Q: The target is a bacterial Sel1 repeat family protein: MTPEQFGKQEALPAGTPPSLAAMWHDKQNDWKAAHEAAQDDDSRDGAWVHAYLHRKEGDIGNAHYWYARAGKEPYAGSLDEEWCSITAVLLNR

The starting binder is an antibody Fv: VH: QVQLVQSGAEVKKPGSSVKVSCKASGGFSDELYVSWVRQAPGQGLEYLGWITLAILKAKYNEKFKGRVTITADKSTSTAYMELSSLRSEDTAVYYCARRYLDDSEEYSRDYWGQGTMVTVSS VL: DVVMTQSPLSLPVTLGQPASISCRSSQSLLVGDGVNFLYWFQQRPGQSPRRLIYKASNRASGVPDRFSGSGSGTDFTLKISRVEAEDVGVYYCMQEVRPPYTFGQGTKLEIK

A model of the two together, with the target as the first chain:
């Protein structure tokens, strides 16, 4: 499944991991639901999605905190490129 | 070429509201955010809040206790700041400023509006 | 709120001489990835502010190389290696770690 196909799904399948659920909600333009889903994930993947969501809202200091917790460098591309990059990795877990 | 043009000066009575506009020329994209800063006469800078264009989500300085509202209209490339329940200490020049979310050497320059003087007097 | 304290508040300088401005924060501005979210701005007389330094030590695009920033954690410095007439104005530090983002009081640089 590609990130594009995942983002176009009308609903999340049962058992979708919280980090993937957050990326789906973000693609639906529901930042609040995305952030809530990411908060429920204590893993490095949850931290990674959390970092992206804070970058998207312009809270750059907080984004850097979460990137560090995820073991990731702050993303330097567009928000859409980052969404695709993260979603592609999470889909291959 | 980026320019931010703000609405004109305003004289207001205590208890009223003011809404300042900030129109951006050039591109208005999801990788931007707009912040609002004020400067009372002879004083320093005070941050009011910001809005990101990707999600149109505003964040505020709590000092204003819900008196400030920041919005944006992507179709007109215009951001707005509204301050309600005006007091004499709200007399200041109000600036909008814009920058990219990506803080790199190439995108490290910010752009500021010319400022809007708001005078609150009885 | 993070309190930002600048010194001196008034800085008369002879043309062509160096200038140095200190900024101290009430809380560390260093984030876990080693980045300090400390910014320097210049406001020339009658003009809007402009960014000079981002992330403590990086010159913003278009800023002359006579400006430099240094420091980490709670103590930061803006230096001008050789003051020029166009450098007259007020200089502000700002933190961007913890909302609300806050500025120092400003340092007025004048040519004496």
């Amino acid at each position: 499944m590609t990130p594009e196909q995942f983002g176009k799904q009308e609903a999340l399948p049962a058992g979708t991991p919280p980090s993937l659920a957050a990326m789906w909600h973000d693609k639906q333009n529901d930042w609040k639901a995305a952030h809530e889903a990411a908060q429920d994930d204590d893993s490095r993947d949850g931290a990674w999605v959390h970092a992206y969501l804070h970058r998207k809202e312009g809270d750059i200091g907080n984004a850097h905190y979460w990137y560090a917790r995820a073991g990731k460098e702050p993303y330097a591309g567009s928000l859409d490129e980052e969404w695709c990059s993260i979603t592609a990795v999470l889909l291959n877990r | 070429q980026v320019q931010l043009v703000q609405s004109g000066a305003e004289v207001k009575k205590p208890g009223s509201s003011v809404k300042v506009s900030c129109k951006a020329s050039g591109g208005f994209s999801d990788e931007l955010y707009v912040s609002w800063v004020r400067q009372a006469p002879g004083q320093g800078l005070e941050y009011l809040g910001w809005i990101t264009l990707a999600i149109l989500k505003a964040k505020y300085n709590e000092k204003f206790k819900g008196r400030v509202t920041i919005t944006a209209d992507k179709s007109t490339s215009t951001a707005y700041m509204e301050l309600s329940s005006l007091r004499s200490e709200d007399t200041a020049v109000y600036y909008c400023a814009r920058r990219y979310l990506d803080d790199s050497e190439e995108y490290s320059r910010d752009y500021w509006g010319q400022g809007t003087m708001v005078t609150v007097s009885s | 709120d993070v309190v930002m304290t600048q010194s001196p508040l008034s800085l008369p300088v002879t043309l062509g001489q160096p200038a140095s401005i200190s900024c101290r924060s009430s809380q560390s501005l260093l984030v876990g990835d080693g980045v300090n979210f400390l910014y320097w701005f210049q406001q020339r007389p009658g003009q809007s502010p402009r960014r000079l330094i981002y992330k403590a030590s990086n010159r913003a695009s278009g800023v002359p190389d006579r400006f430099s920033g240094s420091g980490s954690g709670t103590d930061f410095t803006l230096k001008i290696s050789r003051v020029e007439a166009e450098d007259v104005g007020v200089y502000y530090c700002m933190q961007e770690v913890r909302p609300p983002y806050t500025f120092g009081q400003g340092t007025k640089l004048e040519i004496k």

Where do they meet?

A: The structures and binding effects here all come from computation, not measurement. With each chain numbered sequentially, the heavy chain covers target W31, K56 to I60, and A76 to L79. Light-chain CDR-L1 lies against the target helix bearing I60, G61 and H64.

Q: Would heavy-chain D103->E hurt how this binder sticks to the target?

A: No, it is predicted to help. The aspartate in CDR-H3 has no steady contact, while glutamate packs against target I60 and H64 and hydrogen-bonds to H64. The extra methylene probably supplies the reach. This candidate becomes the parent, the design on which new changes are made.

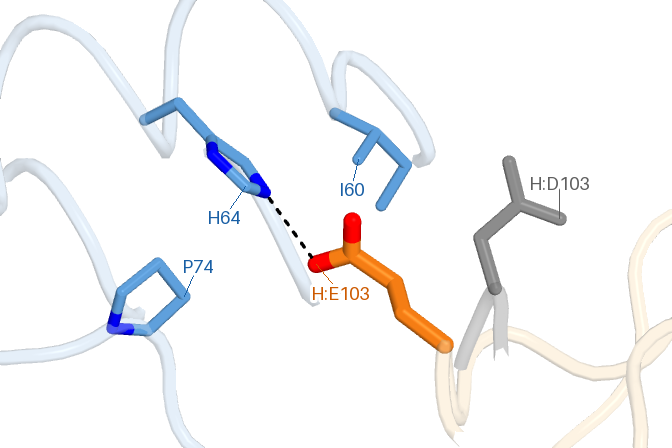
Heavy-chain D103->E is shown near target I60, H64 and P74, with the old side chain gray, the new one orange and target residues blue. Each close-up shows one of several predicted models, with close polar atoms joined by dashes; the text goes by what most predictions agree on, which may be fewer bonds.

Q: Does the heavy-chain A54->S variant hold on more tightly?

A: Seemingly not; its predicted grip loosens greatly. The CDR-H2 alanine rests against target K56. A hydroxyl may be unwelcome in that snug spot, but the candidate cannot be placed reliably on the target, so the cause is uncertain.

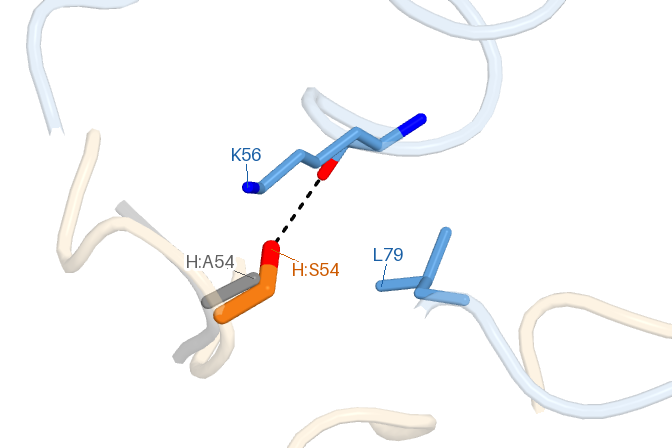
Heavy-chain A54->S is shown with target K56 and L79.

Q: After light-chain F37->S, does binding go down?

A: Yes, predicted binding goes down. The CDR-L1 ring covers target I60, G61 and H64, and serine keeps none of that. Heavy-chain E103 also loses its packing on the helix, suggesting that the ring supports neighboring contacts too.

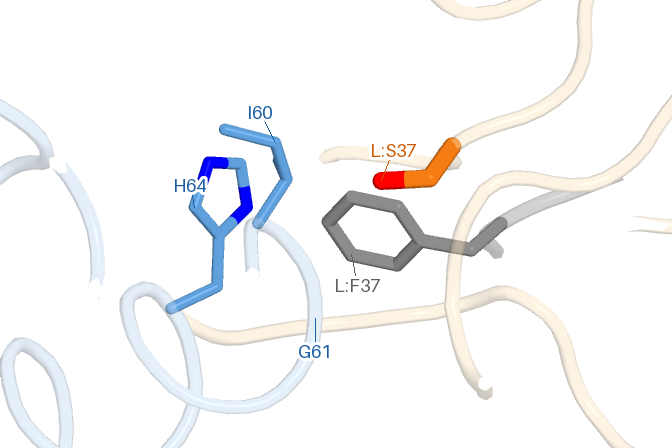
Light-chain F37->S is shown with target I60, G61 and H64.

Q: Does heavy-chain E103->Y reduce how well the binder holds on?

A: Yes, the modelled hold is reduced. Tyrosine still touches target I60 and H64 and adds R55, P74 and Y75. However, the hydrogen bond to H64 disappears, and heavy-chain L101 leaves target L79. Touching more surface apparently does not repay those losses.

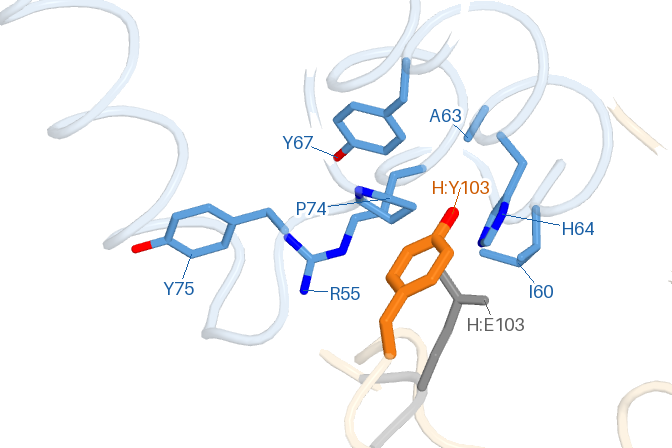
Heavy-chain E103->Y is shown among target R55, I60, H64, P74 and Y75.

Q: Would heavy-chain L101->Y/D102->H hurt binding?

A: Yes, it's predicted to hurt. Tyrosine keeps leucine's contact with target L79, adds R55, K56 and G58, and bonds to the K56 backbone. Histidine replaces a glancing aspartate, bonding to the target A76 backbone and lying against G77 and S78. Heavy-chain E103 loses target I60, so the larger pair may displace CDR-H3, though neither change can be blamed alone.

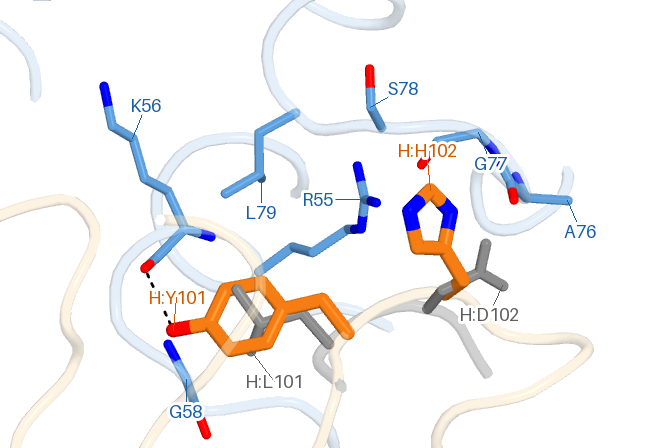
Heavy-chain L101->Y/D102->H is shown with target R55, K56, G58 and A76 to L79.

Q: Does the heavy-chain L101->D variant grip more tightly?

A: Seemingly not; its computed grip is far looser. Leucine makes a nonpolar contact with target L79, and burying a charge there could be costly. That remains an inference, since no dependable bound structure emerges.

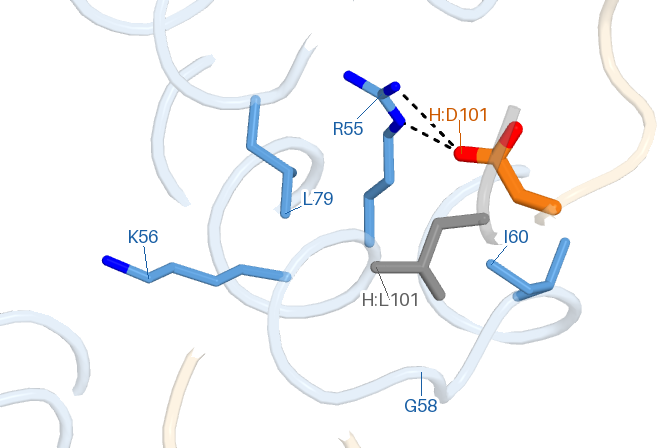
Heavy-chain L101->D is shown with target R55, K56, G58, I60 and L79.

Q: After heavy-chain E31->D/light-chain V35->T, does binding drop?

A: No, it is predicted to rise instead. The shorter CDR-H1 acid gives up packing against target L79 but keeps the bond to its backbone and the contact with S78. Threonine settles against target H64, which valine only grazes, while light-chain V31 loses its packing on target H64 and Y65. Either change could be responsible, and both enter the parent.

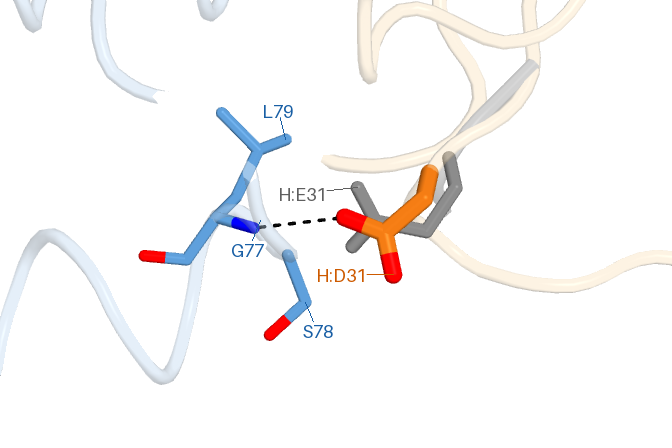
Heavy-chain E31->D is shown beside target G77, S78 and L79.

Q: Does heavy-chain D102->N/light-chain V31->A weaken the hold?

A: Yes, the predicted hold is weaker. Asparagine bonds to the backbone of target A76, whereas aspartate bonds to that of G77. Alanine, like valine, only brushes the helix. New contacts form elsewhere, but heavy-chain E103 loses target I60 and H64 altogether, which may matter more.

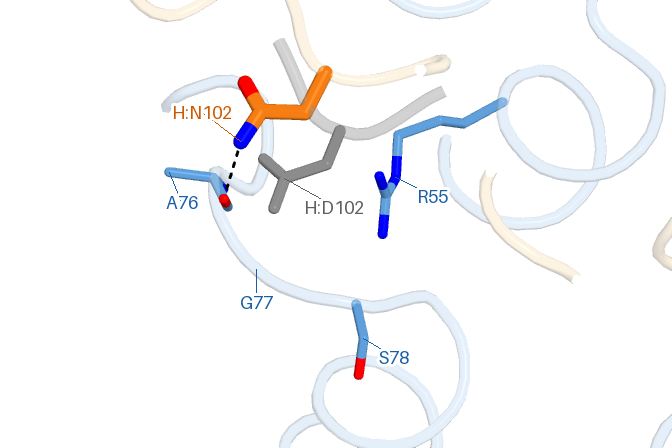
Heavy-chain D102->N is shown with target R55, A76, G77 and S78.

Q: Would heavy-chain D102->N hurt by itself?

A: Yes, it's predicted to hurt. The bond to target G77 goes, and asparagine merely skims R55 and A76. Heavy-chain E103 again lets go of the helix, so the aspartate may help hold its neighbor in position.

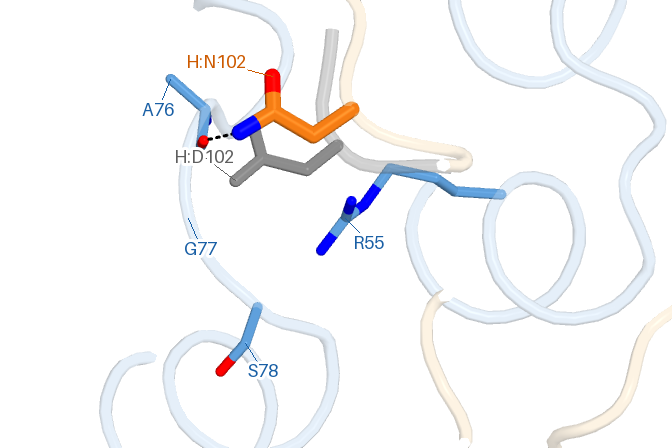
Heavy-chain D102->N alone is shown near target R55 and A76 to S78.

Q: Does the heavy-chain T52->V/K57->D variant hold on more tightly?

A: Seemingly not; its modelled grip loosens. Valine preserves threonine's packing against target E57, but replacing lysine removes a salt bridge to that glutamate. Putting an acid near an acid is a plausible cause, although the two changes are not separated.

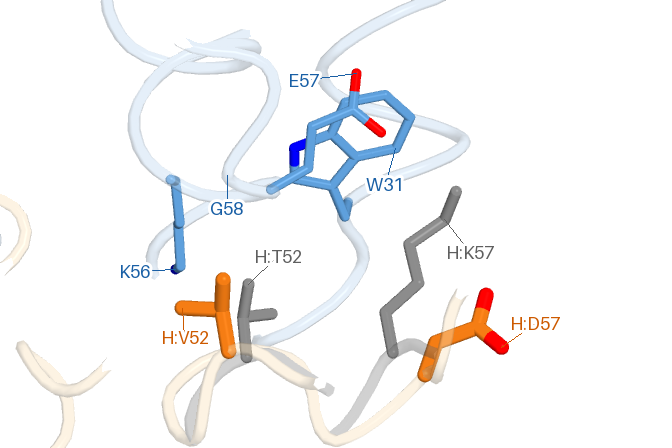
Heavy-chain T52->V/K57->D is shown with target W31, K56, E57 and G58.

Q: After light-chain V31->A alone, does binding go down?

A: No, it is expected to stay about level. Valine grazes target H64, and alanine grazes G61 and H64, so there seems little to lose. This points to heavy-chain D102->N as the trouble in their earlier pairing. The parent keeps valine.

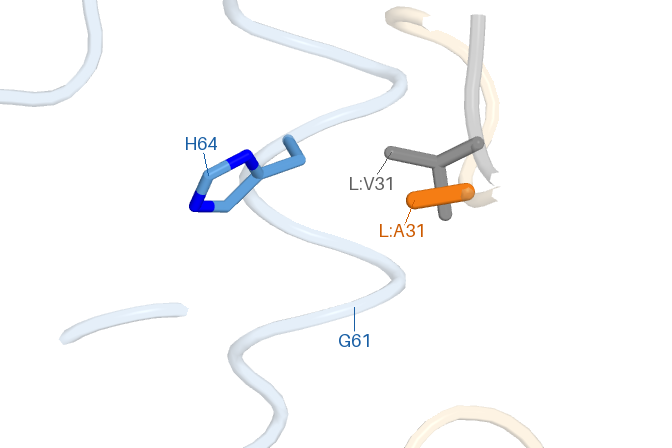
Light-chain V31->A is shown beside target G61 and H64.

Q: Does heavy-chain I55->Q/light-chain F37->S reduce the hold?

A: Yes, the computed hold is greatly reduced. Glutamine retains isoleucine's contacts with target W31, K56 and E57 and adds a bond to the E57 backbone, while serine again forfeits the ring's helix contacts. The drop exceeds that for serine alone, but the parent differs, so glutamine's share is unclear.

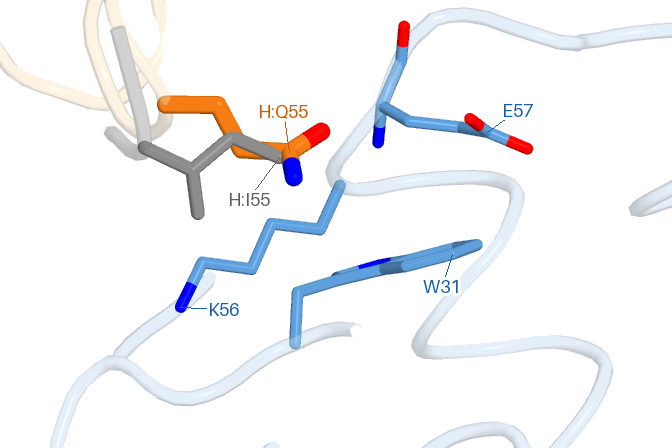
Heavy-chain I55->Q is shown with target W31, K56 and E57.

Q: Would heavy-chain D31->E/light-chain Y101->R hurt how the binder sticks?

A: Yes, it's predicted to hurt. Glutamate regains packing against target L79. In CDR-L3, arginine bonds to the target G58 backbone, where tyrosine hardly reaches G58 and D59. These added contacts do not explain the decline.

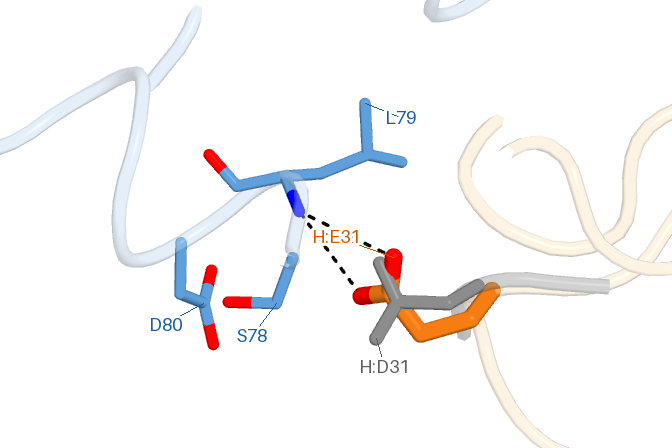
Heavy-chain D31->E is shown beside target S78, L79 and D80.

Q: Does the light-chain Y101->H variant hold on more tightly?

A: Seemingly yes, by prediction. Tyrosine's faint touch on target G58 and D59 gives way to no stable contact. However, heavy-chain Y33 now meets target G58, and heavy-chain T52 bonds to the target K56 backbone. The smaller ring may let the heavy chain settle closer. This candidate becomes the parent.

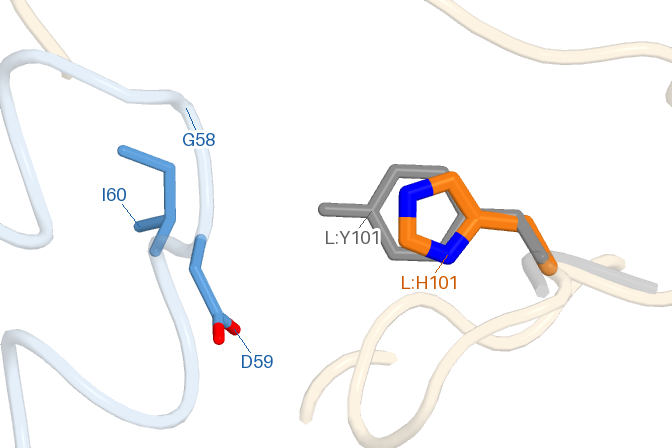
Light-chain Y101->H is shown with target G58, D59 and I60.

Q: After heavy-chain D102->N/light-chain D33->P, does binding fall?

A: Yes, predicted binding falls sharply. Asparagine trades the backbone bond at target G77 for one at A76. Proline loses the light-chain aspartate's packing and hydrogen bond with target H64, and just brushes A68. Heavy-chain E103 also loses its bond to that histidine, and gains in CDR-H2 apparently cannot compensate.

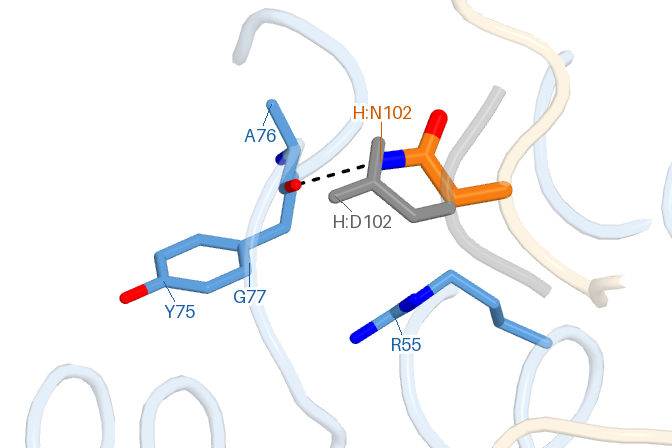
Heavy-chain D102->N is shown with target R55, Y75, A76 and G77.

Q: Does heavy-chain D102->N alone reduce this parent's hold?

A: Yes, the modelled hold is greatly reduced even without the proline. The backbone bond again moves from target G77 to A76, heavy-chain Y33 leaves target G58, and heavy-chain E103 stops packing against target H64. An amide of similar size seems a poor substitute for the carboxylate.

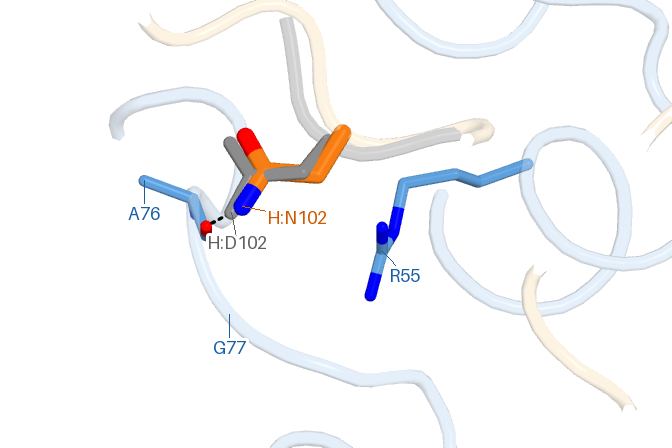
Heavy-chain D102->N is shown beside target R55, A76 and G77.

Q: Would heavy-chain D31->M/E103->T hurt binding?

A: Yes, it's predicted to hurt badly. Methionine loses target S78 and the L79 backbone bond, while threonine, probably too short, loses I60 and H64. Heavy-chain W50 and T52 also lose their bonds to the target backbone. The damage cannot be divided between the two changes.

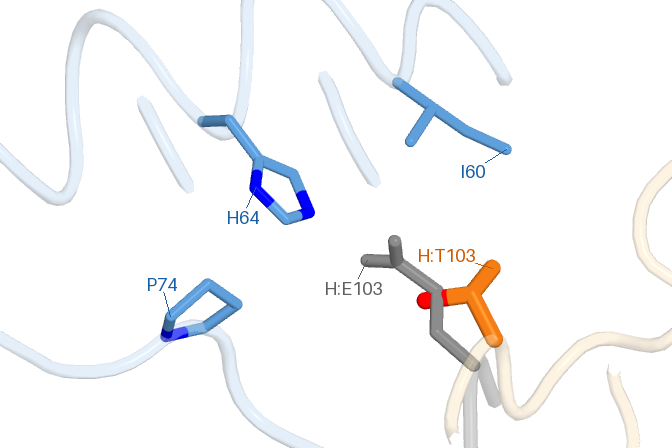
Heavy-chain E103->T is shown with target I60, H64 and P74.

Q: Which design comes out best?

A: The one carrying heavy-chain E31->D/D103->E and light-chain V35->T/Y101->H. It is predicted to bind far better than the start, with a confidently modelled interface.

Its sequence is: VH: QVQLVQSGAEVKKPGSSVKVSCKASGGFSDDLYVSWVRQAPGQGLEYLGWITLAILKAKYNEKFKGRVTITADKSTSTAYMELSSLRSEDTAVYYCARRYLDESEEYSRDYWGQGTMVTVSS VL: DVVMTQSPLSLPVTLGQPASISCRSSQSLLVGDGTNFLYWFQQRPGQSPRRLIYKASNRASGVPDRFSGSGSGTDFTLKISRVEAEDVGVYYCMQEVRPPHTFGQGTKLEIK

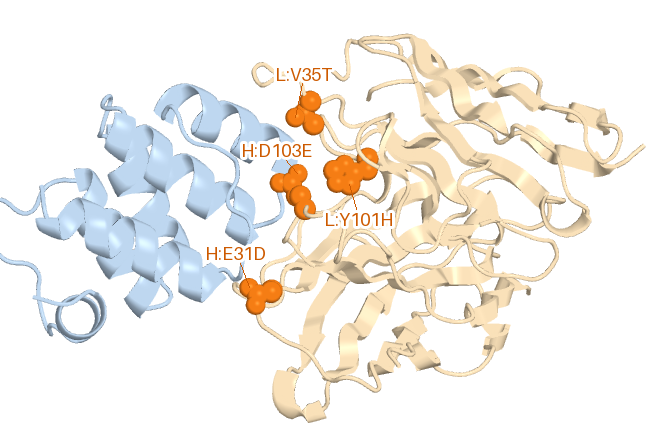
The whole final complex is shown with the target pale blue, the binder pale orange and side chains that differ from the start as orange spheres.

Q: What does this target want from a binder?

A: At the target's I60 to H64 helix, the predictions favor an aromatic ring at light-chain F37 and polar partners around the histidine: heavy-chain E103, long enough to hydrogen-bond, with light-chain D33 and T35 alongside. Along target A76 to L79, they favor short acids bonding to the backbone, heavy-chain D31 and especially D102, with nonpolar heavy-chain L101 against target L79.

Around target W31 and K56 to G58, the favored design uses the heavy chain's small A54, hydrophobic I55, aromatic Y33 and W50, and hydrogen-bonding T52, while heavy-chain K59 pairs with target E57. Histidine at light-chain 101 appears to help indirectly, and light-chain 31 tolerates alanine.

The predictions disfavor serine at heavy-chain 54 or light-chain 37 and, in CDR-H3, aspartate at 101, asparagine at 102 or tyrosine at 103. An acid facing target E57 is also suspect. Several candidates add contacts yet fare worse, so the predictions favor modest changes that keep the existing hydrogen bonds in place.